# Recognition of a helix-turn-helix regulator by a nanobody

The target was a helix-turn-helix transcriptional regulator from Desulfovibrionaceae.

Target sequence: MDTKTERLVKQNRPHSCKPSLEASAFADPHLILLNEKQAAAFLGLTDRTLQQRRYYSQPPAYIKLPGSNAVRYRLSELIAFVEAGEVPLE

Starting nanobody sequence: QVQLQESGGGLVQPGSSLRLSCAASGFTSIIAIMAWVRQAPGKGPEWVSKILLRGGITWYATSVKGRFSISRDNPSKTLYLQMNSLRPEDSAVYYCARRDFSFNRKQGAYRGQGTQVTVSS

A model of the two together, with the target as the first chain:
């Protein structure tokens, strides 16, 4: 894949009224946080599997909210994790 | 060529229901968020609901939570918005929008032409 993998940043910068409607609808995936249940559903794994991976310091990277046991996953990290595991069909 | 096409809008009375559809074609990425965004005259755009296509995770604006439901039929790639208990303040043009997030494939943000919903007493 020759691809325009970073074109999104260039193509989606607002420069007219119409692109601003798309921009208002979507946040940067680095800013979208999923809880453990949501992350497991995204990955097709169980909550227990994610808990084990955190215990053994394995990807995907996560965020521990200050002053709490709450765990969050950035959507960008989950996308990278899924795509790192993609097997080419060639 | 990618395409998003909305349908299902109309003029209805308060308390009624409508179901909006968005036909999608030409998209190859499976990591994307699809959304319904609305814009009333003289107002800025307001997102209404979003769905992350992988994992089925949904979000709703507080103004519509409990009344609206977003869903997607994966075989037909059609996005839906079920709107119940409609109010005059829900009157707007409703747009279907999509953003692809794959780092390995073509990325982009797209929207359709919109469908008008008018709720009039």
């Amino acid at each position: 894949m020759d691809t325009k993998t970073e074109r999104l940043v260039k193509q989606n910068r607002p420069h007219s009224c119409k692109p601003s409607l798309e921009a208002s609808a979507f946040a940067d995936p680095h800013l979208i946080l999923l809880n453990e249940k949501q992350a497991a559903a995204f990955l097709g794994l169980t909550d227990r599997t994610l808990q084990q991976r955190r215990y053994y310091s394995q990807p995907p990277a996560y965020i521990k909210l200050p002053g709490s046991n709450a765990v969050r996953y950035r959507l960008s990290e989950l996308i990278a994790f899924v795509e790192a595991g993609e097997v080419p069909l060639e | 060529q990618v395409q998003l096409q909305e349908s299902g809008g109309g003029l209805v009375q308060p308390g009624s229901s409508l179901r909006l559809s968005c036909a999608a074609s030409g998209f190859t990425s499976i990591i994307a968020i699809m959304a319904w965004v609305r814009q009333a005259p003289g107002k800025g755009p307001e997102w209404v609901s979003k769905i992350l296509l992988r994992g089925g995770i949904t979000w709703y604006a507080t103004s519509v939570k409990g009344r609206f439901s977003i869903s997607r039929d994966n075989p037909s790639k059609t996005l839906y918005l079920q709107m119940n208990s409609l109010r005059p303040e829900d009157s707007a043009v409703y747009y279907c929008a999509r953003r692809d997030f794959s780092f390995n494939r073509k990325q982009g943000a797209y929207r359709g032409q919109g469908t008008q919903v008018t709720v009039s007493s």

All structures and effects on binding described here were computed predictions, not measurements.

## Leucine in place of Arg99

In the binder's CDR3, leucine replaced Arg99 (numbered sequentially along the chain), which had rested against target Phe26. The predicted verdict was that the mutation was inconsequential, and the starting design remained the parent. Leu99 touched target Ala23, Ser24, Phe26 and Ala27, but this broader contact brought no evident advantage.

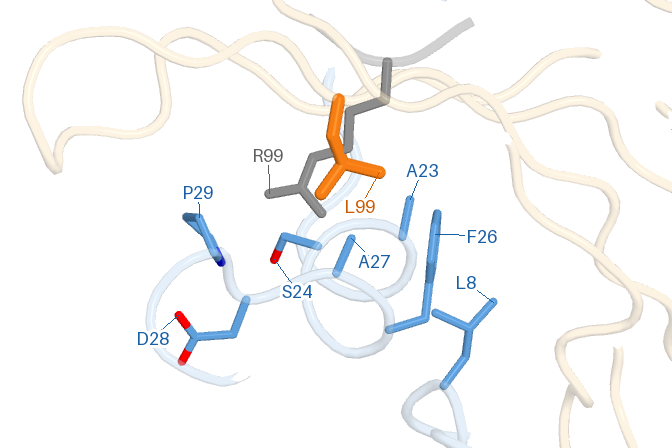
Leucine (orange) in place of Arg99 (gray), with target residues in blue, including Ala23, Ser24, Phe26 and Ala27. The close-ups each come from a single predicted structure, whose polar contacts are dashed; the text goes by what most predictions agree on, which may be fewer bonds.

## Tryptophan in place of Arg99 and tyrosine in place of Phe103

This design changed both Arg99, beside target Phe26, and CDR3's Phe103, which lay against target Ser76 and Ile79 and bonded through its backbone to Glu83. Predicted engagement with the target intensified, and the design became the parent.

Trp99 contacted target Leu21 and Ala27 and hydrogen-bonded to the Leu21 backbone. Tyr103 kept its backbone bond and leaned on target Ala80 and Glu83. The indole's broad face and hydrogen-bond donor may have suited the target loop, but this comparison could not separate the two mutations.

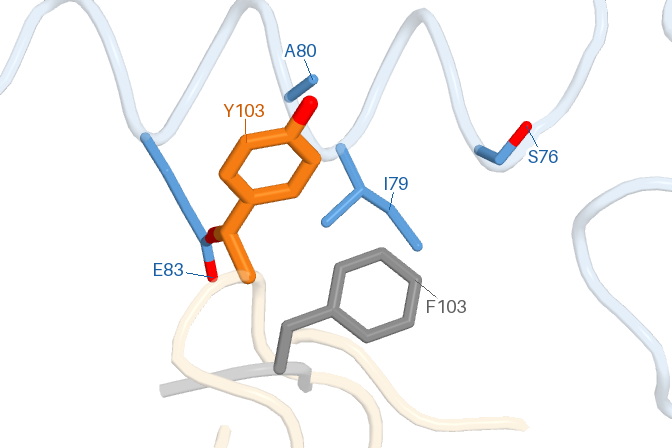
Tyrosine in place of Phe103, with target Ser76, Ile79, Ala80 and Glu83.

## Serine in place of Lys50

Lys50 in CDR2 touched target Phe26 and hydrogen-bonded to its backbone. Serine here had essentially no effect on predicted binding and was not kept. Ser50 retained the contact without the bond, while binder Ile33 reached target Phe26 and binder Trp47 reached target Glu22 and Ala23, perhaps in compensation.

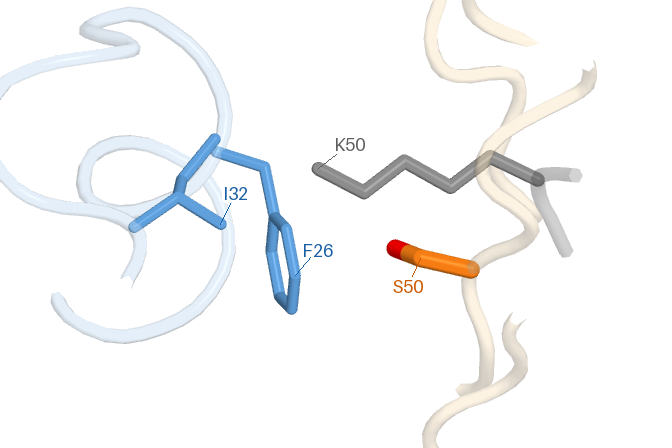
Serine in place of Lys50, with target Phe26 and Ile32.

## Glutamate in place of Trp99

Glutamate replaced the tryptophan that engaged target Leu21 and Ala27. What this did to predicted binding was weaken it greatly, so the parent stood. Glu99 touched only target Phe26, and the bond to the Leu21 backbone disappeared. A short, charged side chain probably paid heavily for shedding water in these largely nonpolar surroundings.

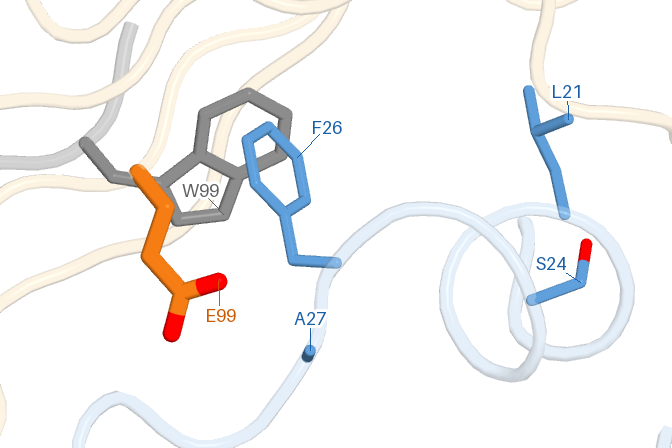
Glutamate in place of Trp99, with target Leu21, Ser24, Phe26 and Ala27.

## Valine in place of Ala97

Ala97, at the base of CDR3, only grazed target Leu21. The change to valine was modelled as neutral for binding and was not carried forward. Val97 made equally marginal contact, suggesting that its extra bulk found little to fill.

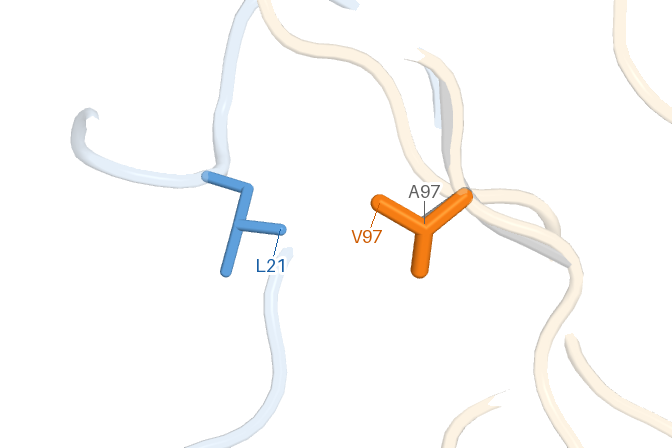
Valine in place of Ala97 near target Leu21, with the old binder laid onto the new pose.

## Arginine in place of Asn104

In the parent, CDR3's Asn104 made only glancing contact with target Glu83. The computed effect of arginine was favorable for binding, and this design became the parent. Arg104 lay along Glu83 and hydrogen-bonded to its backbone. Its length and positive charge probably suited this acidic end of the target helix, although it showed no salt bridge.

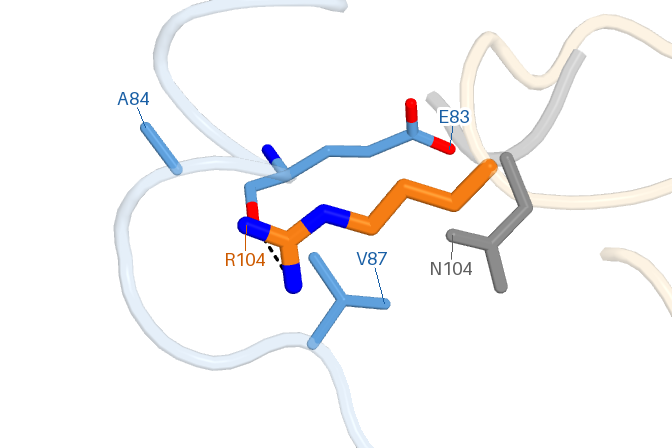
Arginine in place of Asn104 near target Glu83, Ala84 and Val87, with the old binder superimposed on the new pose.

## Arginine in place of Trp99

Trp99, now seated against target Phe26 and Ala27, was returned to arginine. The prediction judged the reversion detrimental, and tryptophan stayed. Arg99 held target Phe26 but not Ala27, while binder Trp47 lost its contact with Phe26 and binder Lys50 its hydrogen bond. With Tyr103 unchanged, this design isolated a contribution from tryptophan, whose rigid ring may have positioned the target loop for neighboring binder residues.

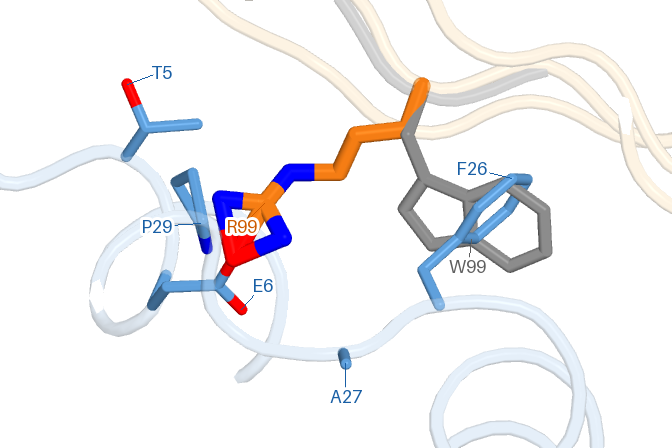
Arginine in place of Trp99 near target Phe26, Ala27 and Pro29, with the old binder laid onto the new pose.

## Proline in place of Arg104

Proline replaced the arginine that lay along target Glu83 and bonded to its backbone. Modelled engagement faded, and the parent was retained. Pro104 had no persistent target contact. Binder Ser102 also lost its bond to Glu83, and Tyr103 left target Ile79 and Ala80, suggesting that arginine had helped anchor this stretch of CDR3.

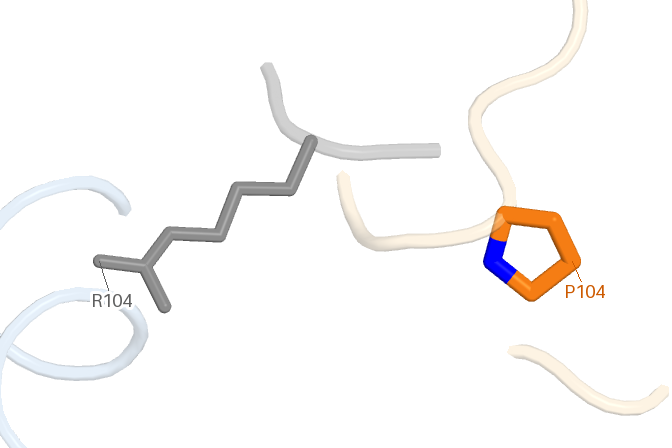
Proline in place of Arg104, with no target residue close enough to be drawn.

## Arginine in place of Ile31 and leucine in place of Ile33

In CDR1, Ile31 rested on target Phe42 and Ile79, while Ile33 brushed target Ile32 and Leu75. Together the mutations weakened predicted binding, and neither was kept.

Arg31 formed salt bridges with target Glu83 and Glu86, and Leu33 met target Phe26 and Ala27. Neither position 31 nor Tyr103 still covered target Ile79. The ion pairs may not have repaid the lost nonpolar contact, though neither mutation could be blamed alone.

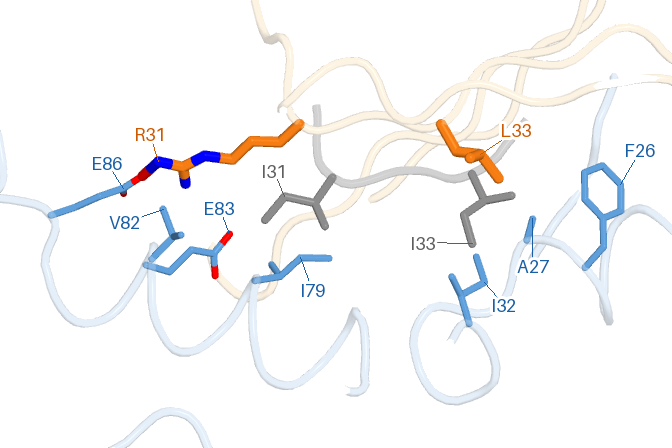
Arginine in place of Ile31 and leucine in place of Ile33, with target Phe26, Ala27, Ile79, Glu83 and Glu86.

## Serine in place of Lys50 and leucine in place of Phe101

Lys50 bonded to the backbone of target Phe26, and CDR3's Phe101 contacted target Pro29 and Ile79. What the paired mutations did to predicted binding was leave it about as it was, so the parent stood. Ser50 lost the bond and scarcely reached Phe26, whereas Leu101 kept both partners. Binder Ile31 and Arg105 gained interactions with target Glu83, so gains and losses may have cancelled.

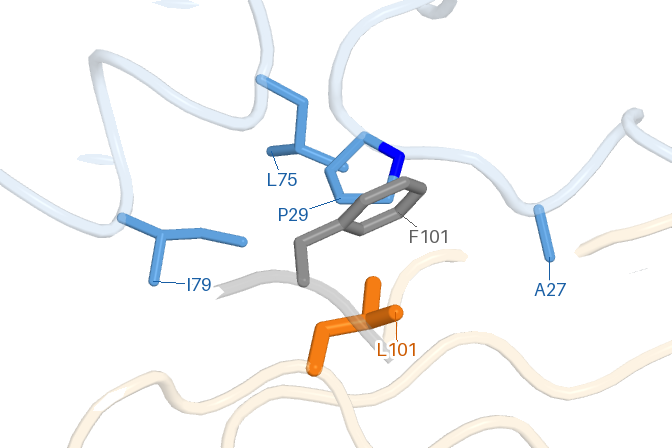
Leucine in place of Phe101, with target Ala27, Pro29, Leu75 and Ile79.

## Aspartate in place of Arg104

This mutation reversed the charge of the binder residue lying along target Glu83. It was predicted to destabilize binding and was dropped. Like proline, Asp104 found no lasting contact, and the bond from binder Ser102 to Glu83 vanished. Loss of the arginine anchor could explain both results, with repulsion between carboxylates perhaps contributing here.

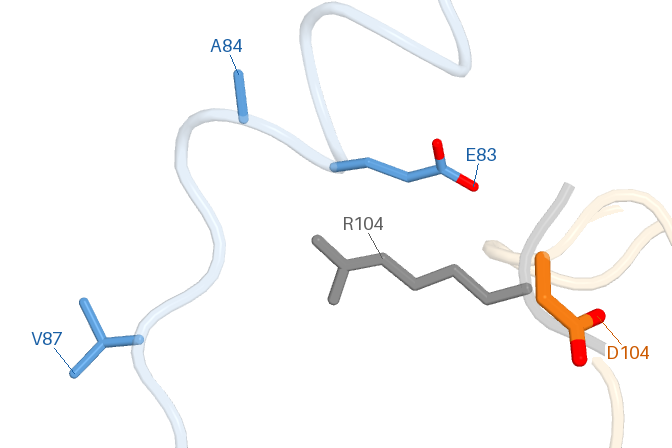
Aspartate in place of Arg104, with target Glu83, Ala84 and Val87.

## Leucine in place of Gly55

Gly55 in CDR2 lightly touched target Ala41 and Phe42. The computed effect of leucine was strongly unfavorable for binding, and glycine stayed. Leu55 pressed against both residues, but binder Arg54 lost target Val82 and binder Ile57 lost target Leu34. The added side chain probably crowded the helix or disturbed a turn that needed glycine's flexibility.

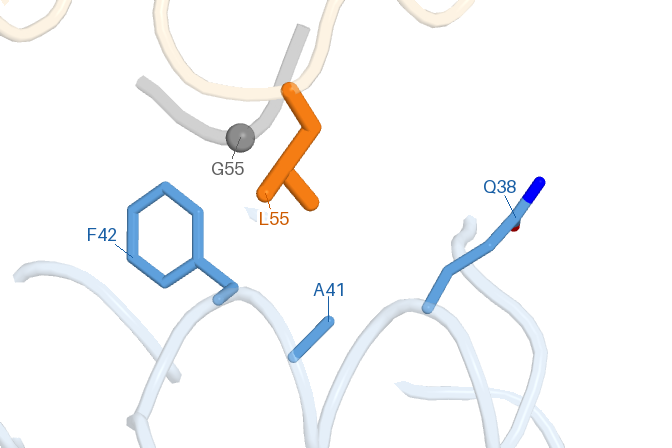
Leucine in place of Gly55, with target Gln38, Ala41 and Phe42.

## Leucine in place of Ile31

Ile31, against target Phe42 and Ile79, was exchanged for its isomer. The prediction rated the mutation inconsequential, and it was not adopted. Leu31 kept target Phe42 and traded Ile79 for Glu83. The site apparently tolerated different branching in a nonpolar side chain of the same size.

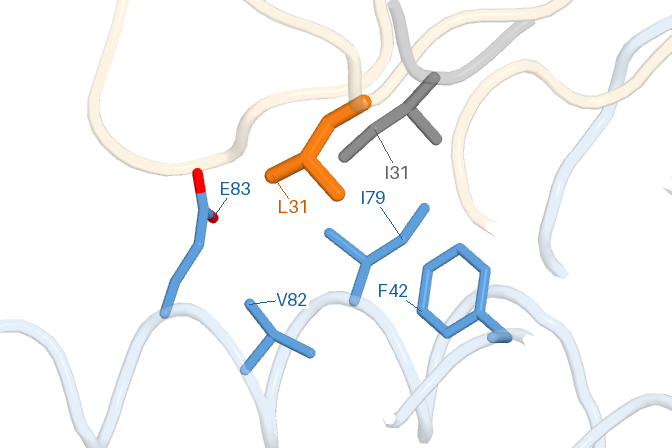
Leucine in place of Ile31, with target Phe42, Ile79, Val82 and Glu83.

## Tryptophan in place of Arg54

Arg54 in CDR2 lay against target Phe42 and Val82 and hydrogen-bonded to the Phe42 backbone. With tryptophan, predicted engagement faded sharply, and the parent was kept. The binder could not be placed reliably on the target, so no new contacts could be interpreted. Possibly a bulky ring could not reproduce arginine's slender reach to the backbone.

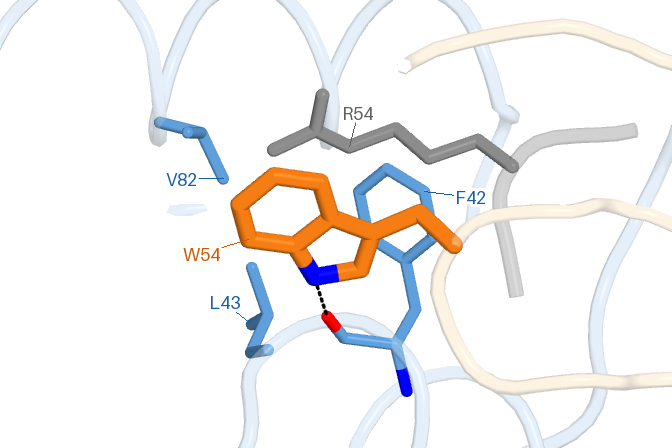
Tryptophan in place of Arg54, with target Phe42, Leu43 and Val82.

## Asparagine in place of Arg105

Arg105 in CDR3 had no consistent target contact in this parent. Asparagine weakened predicted binding and was not retained. Asn105 also lacked a partner, so direct contacts did not explain the result. Binder Arg104 lost its hold on target Glu83, however, and Tyr103 left target Ile79, suggesting an indirect effect on the loop.

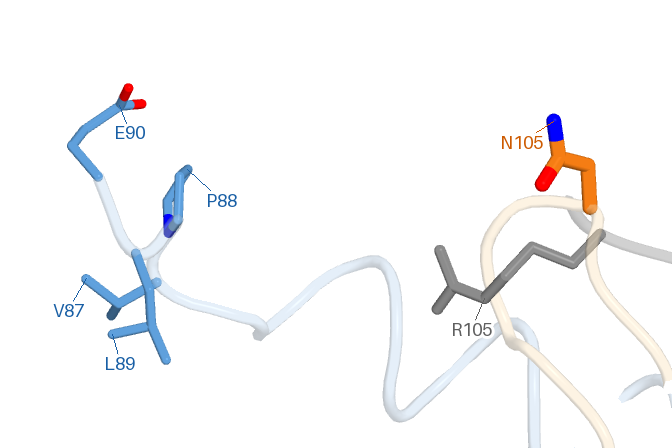
Asparagine in place of Arg105, with target Val87, Pro88, Leu89 and Glu90.

## Glutamate in place of Trp99 in the Arg104 parent

Glutamate again replaced Trp99, which in this parent covered target Phe26 and Ala27. What it did to modelled binding was weaken it severely, leaving the parent unchanged. Glu99 retained only Phe26, and the same interactions of binder Trp47 and Lys50 were lost as with arginine. Both charged residues thus fared worse than tryptophan, glutamate probably more so because it offered less nonpolar surface and faced a loop bearing acidic residues.

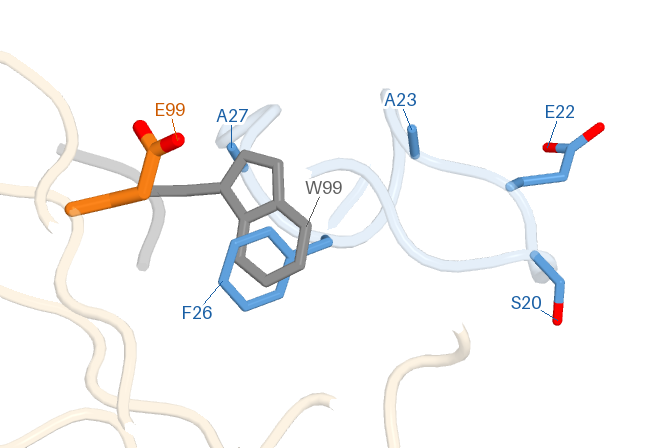
Glutamate in place of Trp99, with target Glu22, Ala23, Phe26 and Ala27.

## Leucine in place of Phe101

Phe101, against target Pro29 and Ile79, was now replaced with Lys50 left intact. The mutation was predicted to stabilize binding, and the design became the parent.

Leu101 kept both contacts, while binder Ile31 gained target Glu83 and binder Ile33 gained target Ala27. The smaller side chain may have let CDR1 settle closer. Since the same mutation had brought no gain alongside Ser50, losing the lysine had probably masked its benefit.

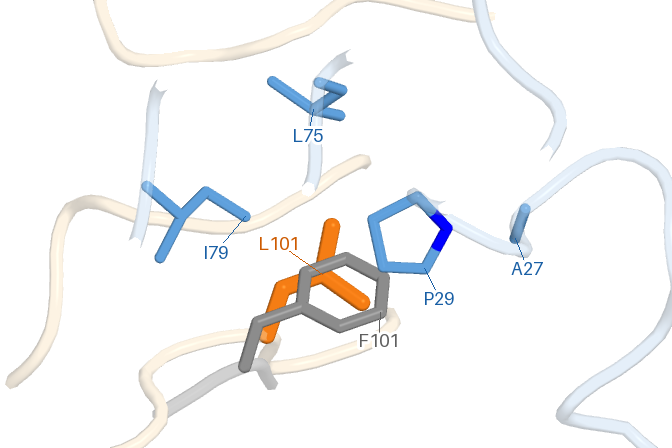
Leucine in place of Phe101, with target Ala27, Pro29, Leu75 and Ile79.

## Glutamate in place of Ser102

Ser102 in CDR3 hydrogen-bonded to target Glu83. The expected effect of glutamate was unfavorable for binding, and serine was kept. Glu102 hardly met Glu83, and the salt bridge that binder Arg105 made to target Glu86 in this parent was lost. Exchanging a hydrogen-bond donor for a carboxylate probably turned attraction into repulsion.

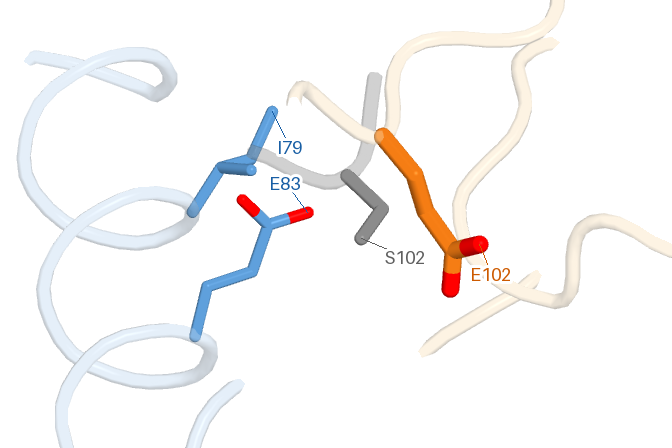
Glutamate in place of Ser102, with target Ile79 and Glu83.

## The final design

The best design of the series carried tryptophan in place of Arg99, leucine in place of Phe101, tyrosine in place of Phe103 and arginine in place of Asn104. Its predicted binding was far better than that of the starting design, and its interface was modelled with confidence.

Final sequence: QVQLQESGGGLVQPGSSLRLSCAASGFTSIIAIMAWVRQAPGKGPEWVSKILLRGGITWYATSVKGRFSISRDNPSKTLYLQMNSLRPEDSAVYYCARWDLSYRRKQGAYRGQGTQVTVSS

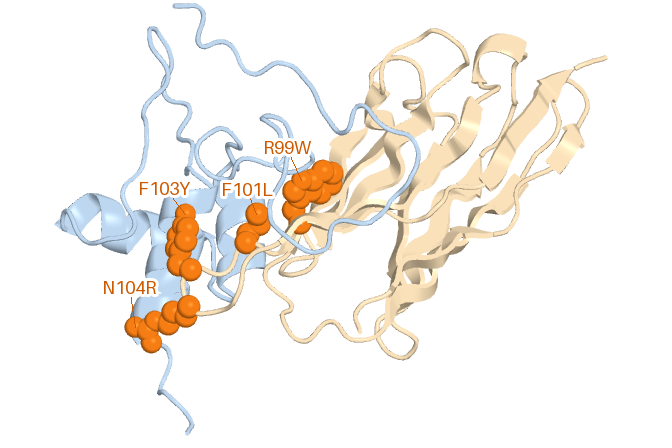
The whole final complex, with the target in pale blue, the binder in pale orange and the side chains that differ from the start as orange spheres.

## What the predictions favored

At the target loop around Phe26 and Ala27, the predictions favored a large aromatic residue, tryptophan, at binder position 99, with Trp47 and Lys50 also holding Phe26. Against target Pro29 and Ile79, they preferred leucine to phenylalanine at position 101, provided Lys50 remained.

Near target Glu83 and Glu86, they favored hydrogen-bond donors and positive charge: binder Ser102, Arg104 and Arg105. Tyr103 covered the adjoining helix, though its advantage over phenylalanine was never isolated. Around target Phe42, they favored keeping binder Arg54 and Gly55, and accepted either isoleucine or leucine at position 31.

The mutations to avoid on these predictions were acidic residues at 99, 102 or 104, proline at 104, asparagine at 105, tryptophan at 54 and leucine's bulk at 55. New contacts, even salt bridges, did not ensure better predicted binding when established ones were lost.